# A nanobody against a polysaccharide biosynthesis domain-containing protein

The site on this polysaccharide biosynthesis domain-containing protein poses a problem of mixed chemistry. Its helices expose aromatic and aliphatic side chains close to acidic ones, with more carboxylates on the adjoining loops. A binder must cover the nonpolar surface while accommodating charged groups that are costly to strip of water.

Target sequence: MSISDELGASELIAGGSVLSRPAEEFENDQTVEAMWAMKAFEHAEVYFNILCSVDPKILRLTPHDDSIYKTFREQFPELKIENIDEDEMKSKEGKDKWRPFCEQFKDVVEDYSFGTLLRIDSTGDYSEKNSTLVPRIQFYAIELARNREGYNDVVRSKYKPSKASS

Starting nanobody (VHH): DVQLVESGGGLVQAGGSLGLSCAASGTLSSLYRMGWYRQAPGKQREMVATSITSRIISYADSAKGRFTISRDNAKNTVYLQMNSLKPEDTAVYYCNYRGMGYLTPRQHYWGQGTQVTVSS

In silico complex, binder last:
Amino acid sequence: MSISDELGASELIAGGSVLSRPAEEFENDQTVEAMWAMKAFEHAEVYFNILCSVDPKILRLTPHDDSIYKTFREQFPELKIENIDEDEMKSKEGKDKWRPFCEQFKDVVEDYSFGTLLRIDSTGDYSEKNSTLVPRIQFYAIELARNREGYNDVVRSKYKPSKASS
Amino acid sequence: DVQLVESGGGLVQAGGSLGLSCAASGTLSSLYRMGWYRQAPGKQREMVATSITSRIISYADSAKGRFTISRDNAKNTVYLQMNSLKPEDTAVYYCNYRGMGYLTPRQHYWGQGTQVTVSS
Repeated sequence: MSISDELGASELIAGGSVLSRPAEEFENDQTVEAMWAMKAFEHAEVYFNILCSVDPKILRLTPHDDSIYKTFREQFPELKIENIDEDEMKSKEGKDKWRPFCEQFKDVVEDYSFGTLLRIDSTGDYSEKNSTLVPRIQFYAIELARNREGYNDVVRSKYKPSKASS
Repeated sequence: DVQLVESGGGLVQAGGSLGLSCAASGTLSSLYRMGWYRQAPGKQREMVATSITSRIISYADSAKGRFTISRDNAKNTVYLQMNSLKPEDTAVYYCNYRGMGYLTPRQHYWGQGTQVTVSS
């Protein structure tokens, strides 16, 4: 494991003053928005490769995973996460419901506002129709729940390369 | 392998418009980033506009409001419409394809480049 991998979340929090600003500021700063979209692609690639390789139930995404997951299911006890209703999530009503959750982590999770690719259907890969851009804290909530509740289990068997041993 | 076919470019007066196109073919990833970078003489190559999906699009500050990237997924083609061109937009414009790799080598390809020259 490289030192950057061990410090990945910490380095993103500590090293990126422009990148640590709230999502609302990023929407107003076009240069920062472009940087986040580019980094979101690389982040998604790394994350999906991890899902292809390891048991998702053992994954740690942040130092605060337990708090994020507990708060998420307290506030969204019945939200279906196997397949996300993107239109509902991105609606005014959906954003109003998610905003209090995300703001709880503003001073806890430094990368909470980073633009992040989320798979809509947890049984698929990242693709044109299966990818949406969300704040990192929303990604953490949904993916931690997907990992712990078994929805990401299928990725490893479904997306094995045909010649993994060569 | 992925092949990129670029078209467009040329010479235009300041305030004018040009369109660029880049078609990708071959074995494409399920998700790929395509876009345009440019390099002026003596300067580093810089991002102009990129598309991850038809809905997830990014622009450099220098391009916002004047340039529009669009993506035709049926043809695996990206277009860059450049309006209100300025002499500082003069550069070689390169199409870029970056395919997402899952436990396989990443695919990263550049087009041959096309010259855009904006006369004052």

All structures here were computed, and every verdict on binding is a prediction from a modelled interface, not a measurement. Numbering is sequential along each chain and follows no antibody scheme. Mutations were always in the binder, and each mutant was built on and compared with the parent, the best design up to that point.

## The loops facing target Phe41 and Asp125

The first mutant combined p.Leu31His, p.Thr53Asn and p.Tyr102Ile. Leu31 had rested on target Phe41, Tyr126 and Ser127, and Thr53 on target Glu128. Tyr102 had lain against target Phe48 and Asp125 and hydrogen-bonded to the backbone of target Tyr126. With these mutations, the binder plausibly bound far worse, and the parent was kept. No reliable pose emerged, so the loss could not be traced to any one change.

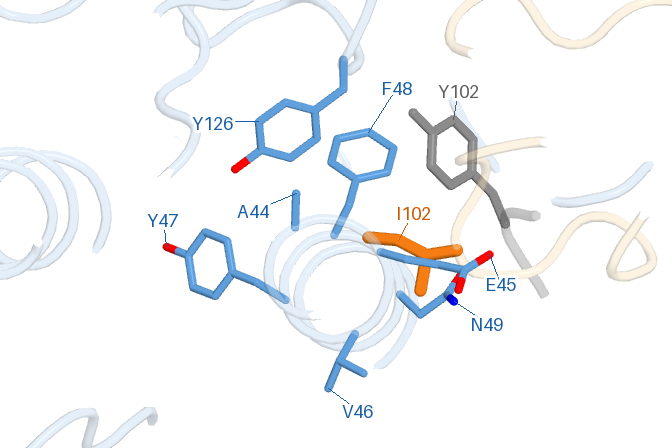
The p.Tyr102Ile mutation laid onto the parent's pose near target Phe48, Asn49 and Tyr126, with the old side chain gray, the new one orange and target residues blue. Throughout, dashed lines are the polar contacts of just the one model drawn; the text goes by what most predictions agree on, which may be fewer bonds.

Next came p.Ser30Leu, p.Tyr32Arg and p.Ile52Phe. Ser30 had hydrogen-bonded to target Asp125 and the backbone of target Tyr126, while Tyr32 grazed target Phe41 and Ile52 packed against it. In the model, this mutant appeared to bind much less tightly and was dropped. Its placement was too uncertain to read contacts from, although a lost hydroxyl or crowding near target Phe41 could have contributed.

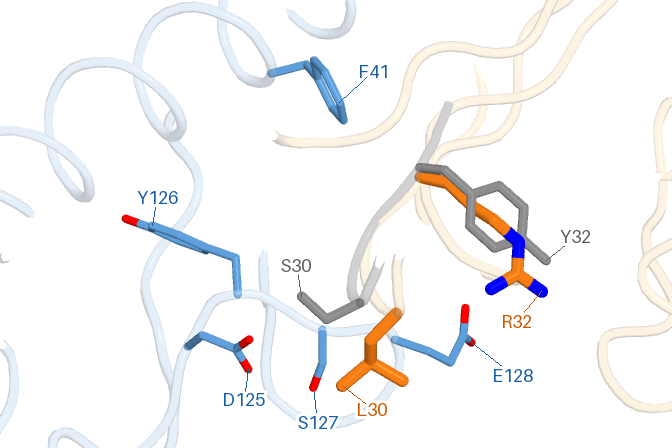
The p.Ser30Leu and p.Tyr32Arg mutations laid onto the parent's pose beside target Phe41, Asp125 and Tyr126.

## The target helix from Ala37 to Asn49

The p.Gly101Ile mutation altered a CDR3 residue whose backbone had hydrogen-bonded to target Glu45 and Asn49. It sharply reduced predicted affinity and was not kept. Ile101 packed on target Glu45 and retained that backbone bond, but the bond to target Asn49 disappeared, as did binder Arg106's salt bridge with target Glu45. A side chain branching so close to the backbone may have disturbed the loop's polar contacts.

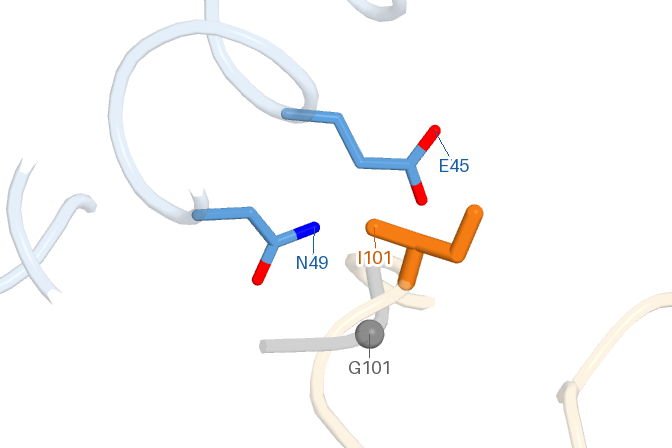
The p.Gly101Ile mutation beside target Glu45 and Asn49.

In CDR1, p.Arg33Ile replaced an arginine that had leaned on target Phe41 without forming a salt bridge. The predicted association was stronger than in the parent, and this mutant became the new parent. Ile33 covered target Ala37, Met38 and Phe41. The pose shifted, bringing binder Met47 onto target Met35, binder Ile52 onto target Ala37 and binder Ile56 onto target Trp36. Binder Ser54 lost its bonds to target Glu128, and binder Lys64 its salt bridge with target Glu33. Exchanging an unpaired charge for hydrocarbon on this nonpolar patch probably outweighed those losses.

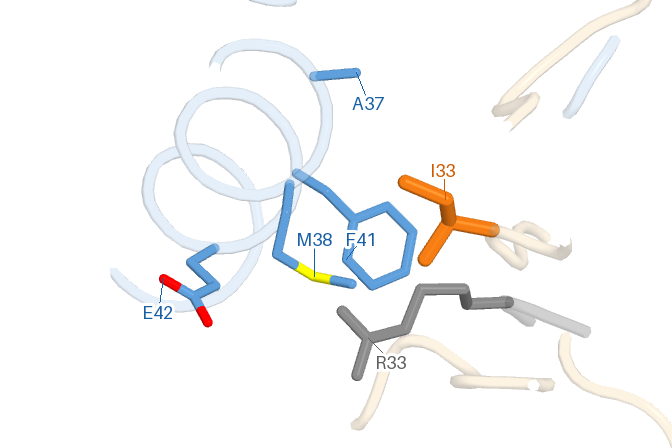
The p.Arg33Ile mutation among target Ala37, Met38, Phe41 and Glu42.

## CDR2 and its neighbours

Another mutant carried p.Ile52Val, p.Ser58Met and p.Arg98Tyr. Ile52 had touched target Ala37, Phe41 and Leu117. Ser58 had nestled against target Trp36, hydrogen-bonding to it and to the backbone of target Ala34. Arg98 had lain on target Met38 and Phe41, with salt bridges to target Glu42 and Glu45. The mutant plausibly bound far worse in the model and was set aside. In a shifted pose, Val52 no longer reached target Leu117, Met58 only packed on target Glu33 and Ala34, and Tyr98 replaced the salt bridges with a hydrogen bond to target Glu42. The polar losses may have mattered, but the mutations could not be separated.

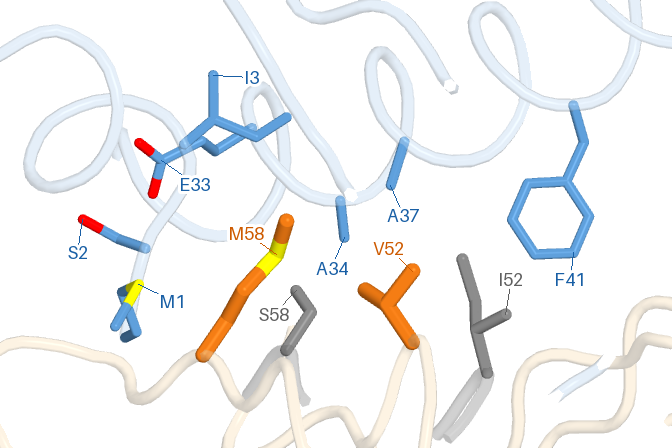
The p.Ser58Met and p.Ile52Val mutations near target Glu33, Ala34, Ala37 and Phe41.

The p.Ser30Asn, p.Ile56Leu and p.Ser58Val mutations revisited both hydrogen-bonding serines and changed Ile56, which had packed on target Trp36 and Leu133. Predicted binding appeared much less tight, so the parent stayed. Asn30 kept a bond to target Asp125 but not to target Tyr126, Leu56 held only target Leu133, and Val58 met target Glu33 and Ala34 without hydrogen bonds. The shifted pose also separated binder Ile52 from target Phe41, suggesting a generally poorer fit against the helix.

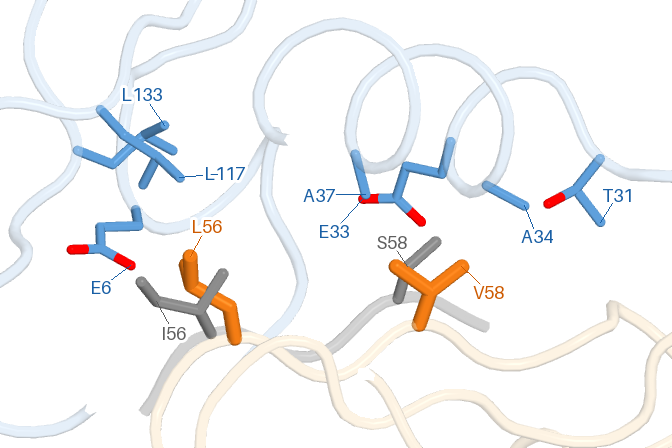
The p.Ser58Val and p.Ile56Leu mutations near target Glu33, Ala34, Ala37 and Leu133.

Then p.Leu31Ile, p.Arg55Trp and p.Ser58Leu were combined. They affected Leu31's seat on target Phe41, Tyr126 and Ser127, Arg55's salt bridge with target Glu86, and Ser58's bonds to target Ala34 and Trp36. Together they greatly reduced predicted affinity and were discarded. The model found no dependable arrangement, leaving the cause unresolved.

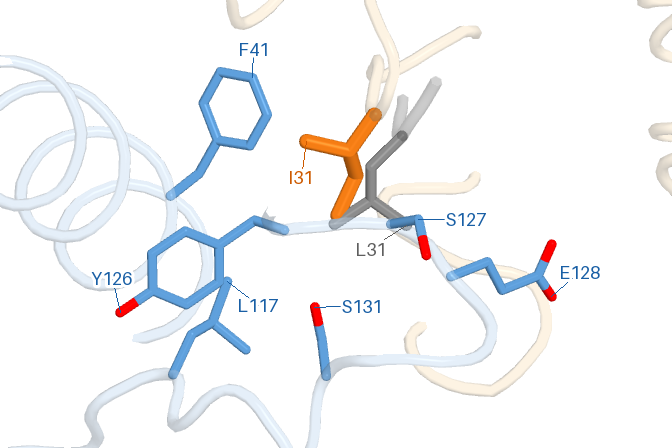
The p.Leu31Ile mutation beside target Phe41, Tyr126 and Ser127.

The p.Tyr32Phe mutation removed the hydroxyl from a ring that had only brushed target Phe41. The modelled association was about as strong as in the parent, which was retained. Phe32 was equally peripheral, so the hydroxyl probably contributed little.

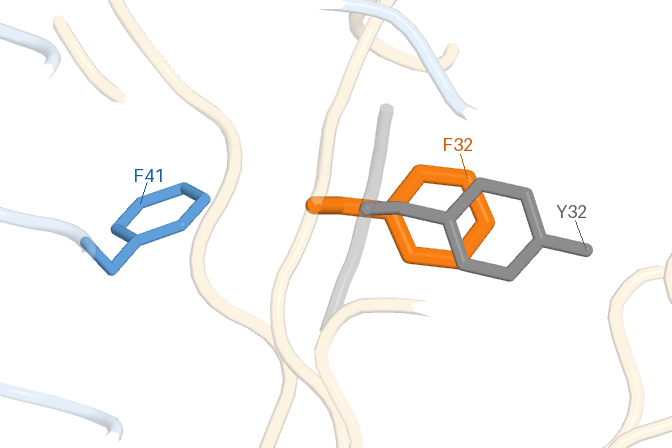
The p.Tyr32Phe mutation near target Phe41.

A further mutant joined p.Ser30Asp, p.Ile33Gly and p.Ser58Trp. Ser30 had bonded to target Asp125 and Tyr126, Ile33 had covered target Ala37, Met38 and Phe41, and Ser58 had bonded to target Ala34 and Trp36. By prediction, it plausibly bound far worse, and it went no further. Asp30 sat near the like charge of target Asp125, Gly33 scarcely reached target Phe41, and Trp58 lay on target Ala9 and Ala37. The pose moved, and binder Ile56 left target Trp36 and Leu133. Lost nonpolar packing was a likely contributor, though no mutation was isolated.

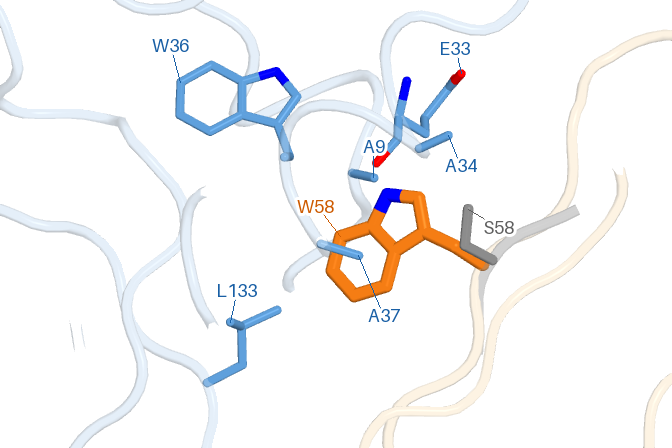
The p.Ser58Trp mutation among target Ala9, Ala34, Trp36 and Ala37.

The p.Thr53Val mutation swapped hydroxyl for methyl on a residue that had packed against target Glu128. The modelled binder appeared to bind less tightly, and Thr53 was kept. Val53 made the same contact and binder Asp61 gained one with target Gln30, so the contacts did not explain the decline. A polar group may simply be the better neighbour for a carboxylate.

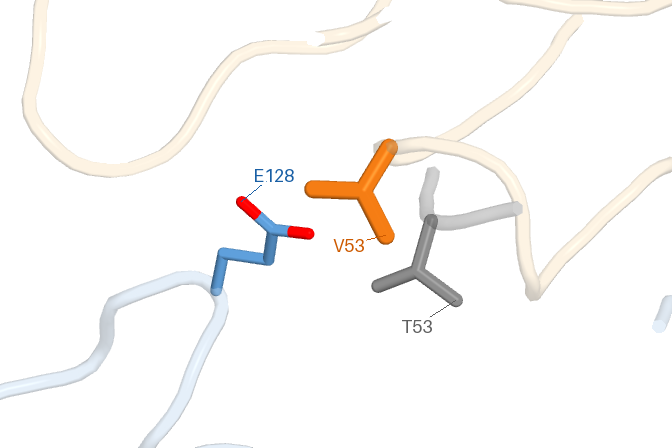
The p.Thr53Val mutation beside target Glu128.

## The CDR3 tip and the CDR2 flank

In CDR3, p.Leu103Gly removed a side chain that had rested on target Tyr159 in the parent. It enhanced predicted affinity and was carried forward into a new parent. Gly103 gave up that packing and formed a backbone hydrogen bond to target Asn49, while binder Ser54 regained its backbone bond to target Glu128. Leucine had made the same bond to target Asn49 in the starting pose, so glycine probably just made it easier to form.

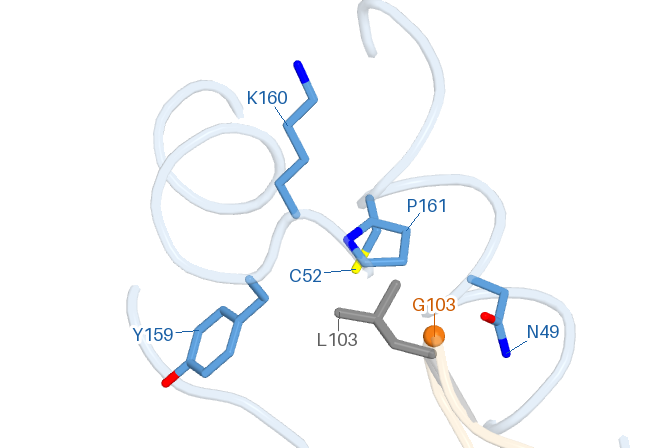
The p.Leu103Gly mutation near target Asn49, Cys52, Tyr159 and Pro161.

The p.Ile57Thr mutation changed a CDR2 residue that had hardly contacted target Trp36. Predicted binding matched the parent's fairly closely, and the mutation was not adopted. Thr57 stayed marginal, which likely explained the tolerance, although binder Tyr102 gained a bond to the backbone of target Tyr126.

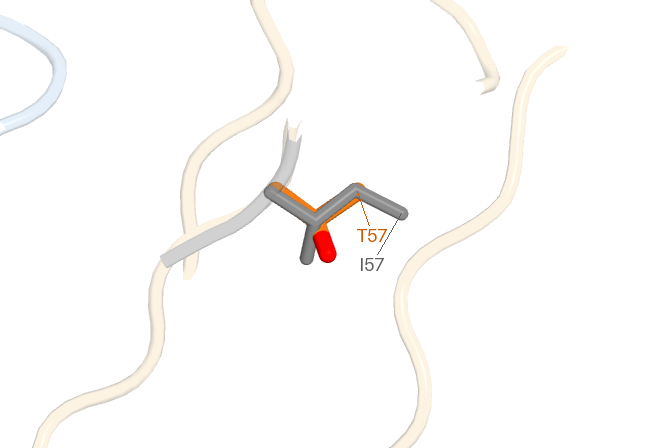
The p.Ile57Thr mutation, with no target residue close enough to be drawn.

CDR3 then received p.Gly99Met, p.Gly101Ser and p.Arg106Lys. Gly99 had skimmed target Phe41 and Glu45, Gly101 had bonded to target Glu45 and Asn49, and Arg106 had packed and ion-paired with target Glu45. The computed complex was plausibly far weaker, leaving the parent in place. Met99 added little contact, Ser101 lost the bond to target Asn49, and Lys106 paired with target Glu42, whose salt bridge to binder Arg98 vanished. Binder Tyr102 also left target Asp125. The lost links to target Asn49 and Glu45 echoed p.Gly101Ile, hinting at a shared cause.

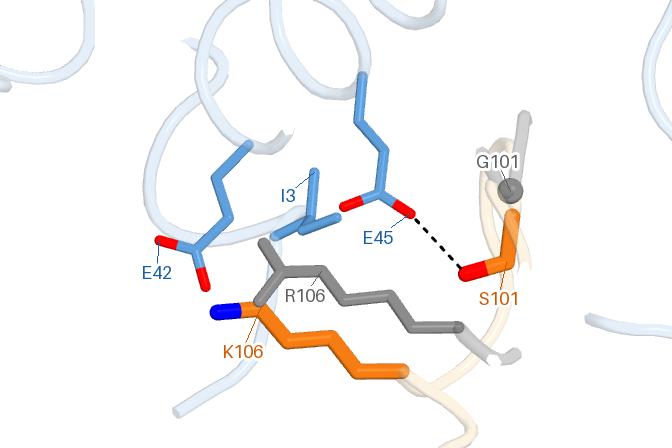
The p.Gly101Ser and p.Arg106Lys mutations near target Glu42 and Glu45.

The next mutant brought together p.Ser58Gly, p.Tyr59Val and p.Gly101Arg. Ser58 had bonded to target Ala34 and Trp36, Tyr59 had grazed target Ala34, and Gly101 had bonded to target Glu45 and Asn49. It appeared to bind about as tightly in the model, and the parent remained. Gly58 made only faint contact, but Val59 formed main-chain hydrogen bonds with target Val32 and Ala34, as did binder Ile57 with target Gln30. These may have offset the serine's loss. Arg101 preserved the backbone bonds to target Glu45 and Asn49, suggesting that those bonds mattered more than glycine itself.

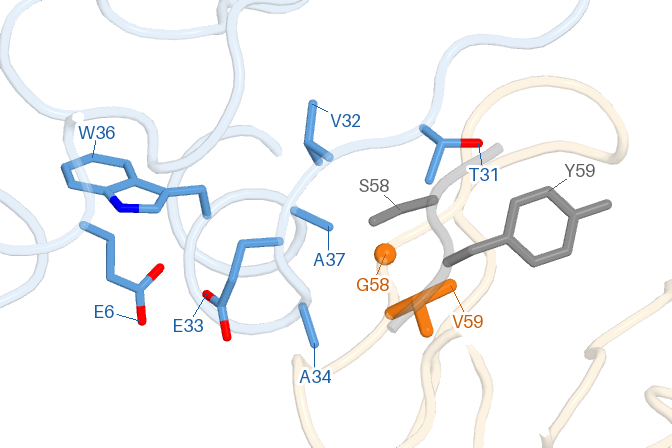
The p.Ser58Gly and p.Tyr59Val mutations near target Val32, Ala34 and Trp36.

## Around target Asp125 and Glu86

The p.Ser30Asp, p.Ile33Met and p.Tyr102Gln mutations came together. Ser30 had bonded to target Asp125 and Tyr126, and Ile33 had covered target Ala37, Met38 and Phe41. Tyr102 had packed on target Phe48, Asp125 and Tyr159, hydrogen-bonding to the aspartate. The combination enhanced predicted affinity and became the parent. Gln102 lay against target Phe48, Asp125 and Tyr126 and bonded to the tyrosine's backbone, while Met33 held target Met38 and Phe41. Asp30 packed against target Asp125 despite their like charges. Binder Ile52 lost target Leu117, binder Ser58 its bond to target Ala34, and binder Arg98 its salt bridge with target Glu45. Glutamine may have suited this partly polar spot, but the contacts did not clearly explain the gain, and no mutation could be credited alone.

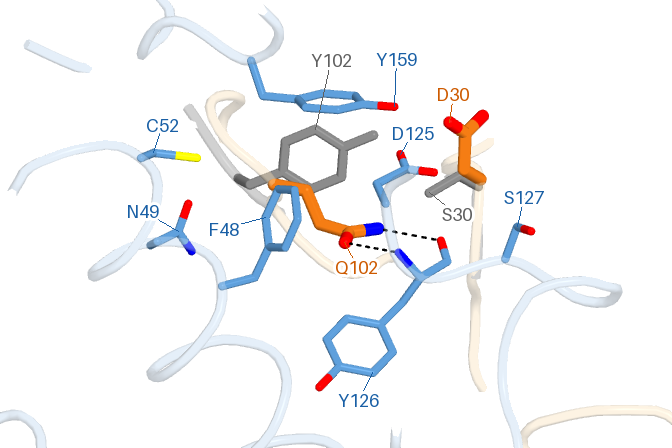
The p.Tyr102Gln and p.Ser30Asp mutations near target Phe48, Asp125 and Tyr126.

The p.Arg55Glu mutation reversed the charge of a residue that had formed a salt bridge with target Glu86. The predicted association was about as strong as in the parent, so Arg55 stayed. Glu55 made no persistent target contact. The ion pair was probably worth little, as is common where water competes for the charges.

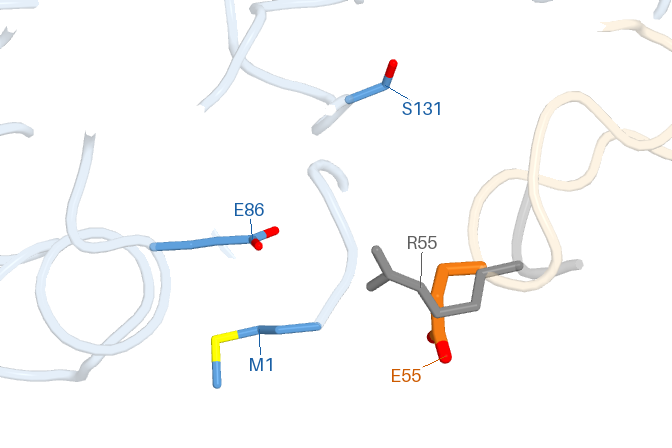
The p.Arg55Glu mutation near target Met1, Glu86 and Ser131.

## What this target wants

The best design carried p.Ser30Asp, p.Arg33Met, p.Tyr102Gln and p.Leu103Gly. It was predicted to bind far better than the starting nanobody, with a confidently modelled interface.

Final sequence: DVQLVESGGGLVQAGGSLGLSCAASGTLSDLYMMGWYRQAPGKQREMVATSITSRIISYADSAKGRFTISRDNAKNTVYLQMNSLKPEDTAVYYCNYRGMGQGTPRQHYWGQGTQVTVSS

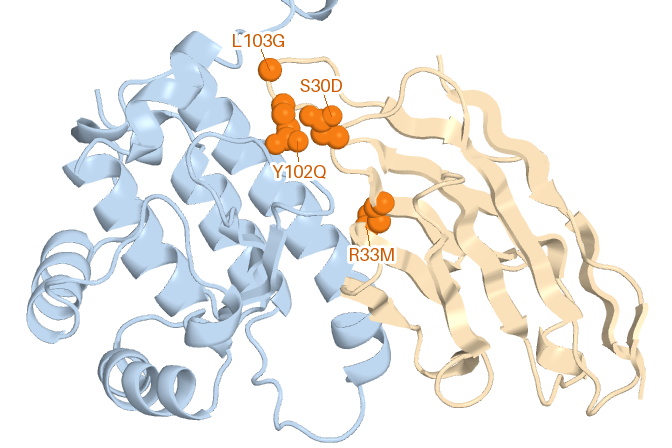
The final complex, with the target pale blue, the binder pale orange and side chains that differ from the start shown as orange spheres.

The predictions favored nonpolar cover for target Ala37, Met38 and Phe41. Binder position 33 did well as isoleucine and, alongside other mutations, as methionine. Binder Leu31, Ile52 and Met100 also surrounded target Phe41, and binder Ile56 covered target Trp36 and Leu133, although none was tested alone.

Around that core, the models favored precise polar contacts. These included backbone bonds from binder positions 101 and 103 to target Asn49, with glycine preferred over leucine at 103, and binder Arg106 paired with target Glu45. Threonine was preferred over valine at binder position 53, beside target Glu128. The best design also held binder Gln102 against the backbone of target Tyr126, while binder positions 32, 55 and 57 tolerated the changes tried.

The predictions argued against arginine at binder position 33, isoleucine at 101, and changes that pulled CDR3 from target Glu45 and Asn49. They also suggested keeping binder position 58 small, since every mutant with a larger, nonpolar residue there fared far worse, though always in company with other mutations.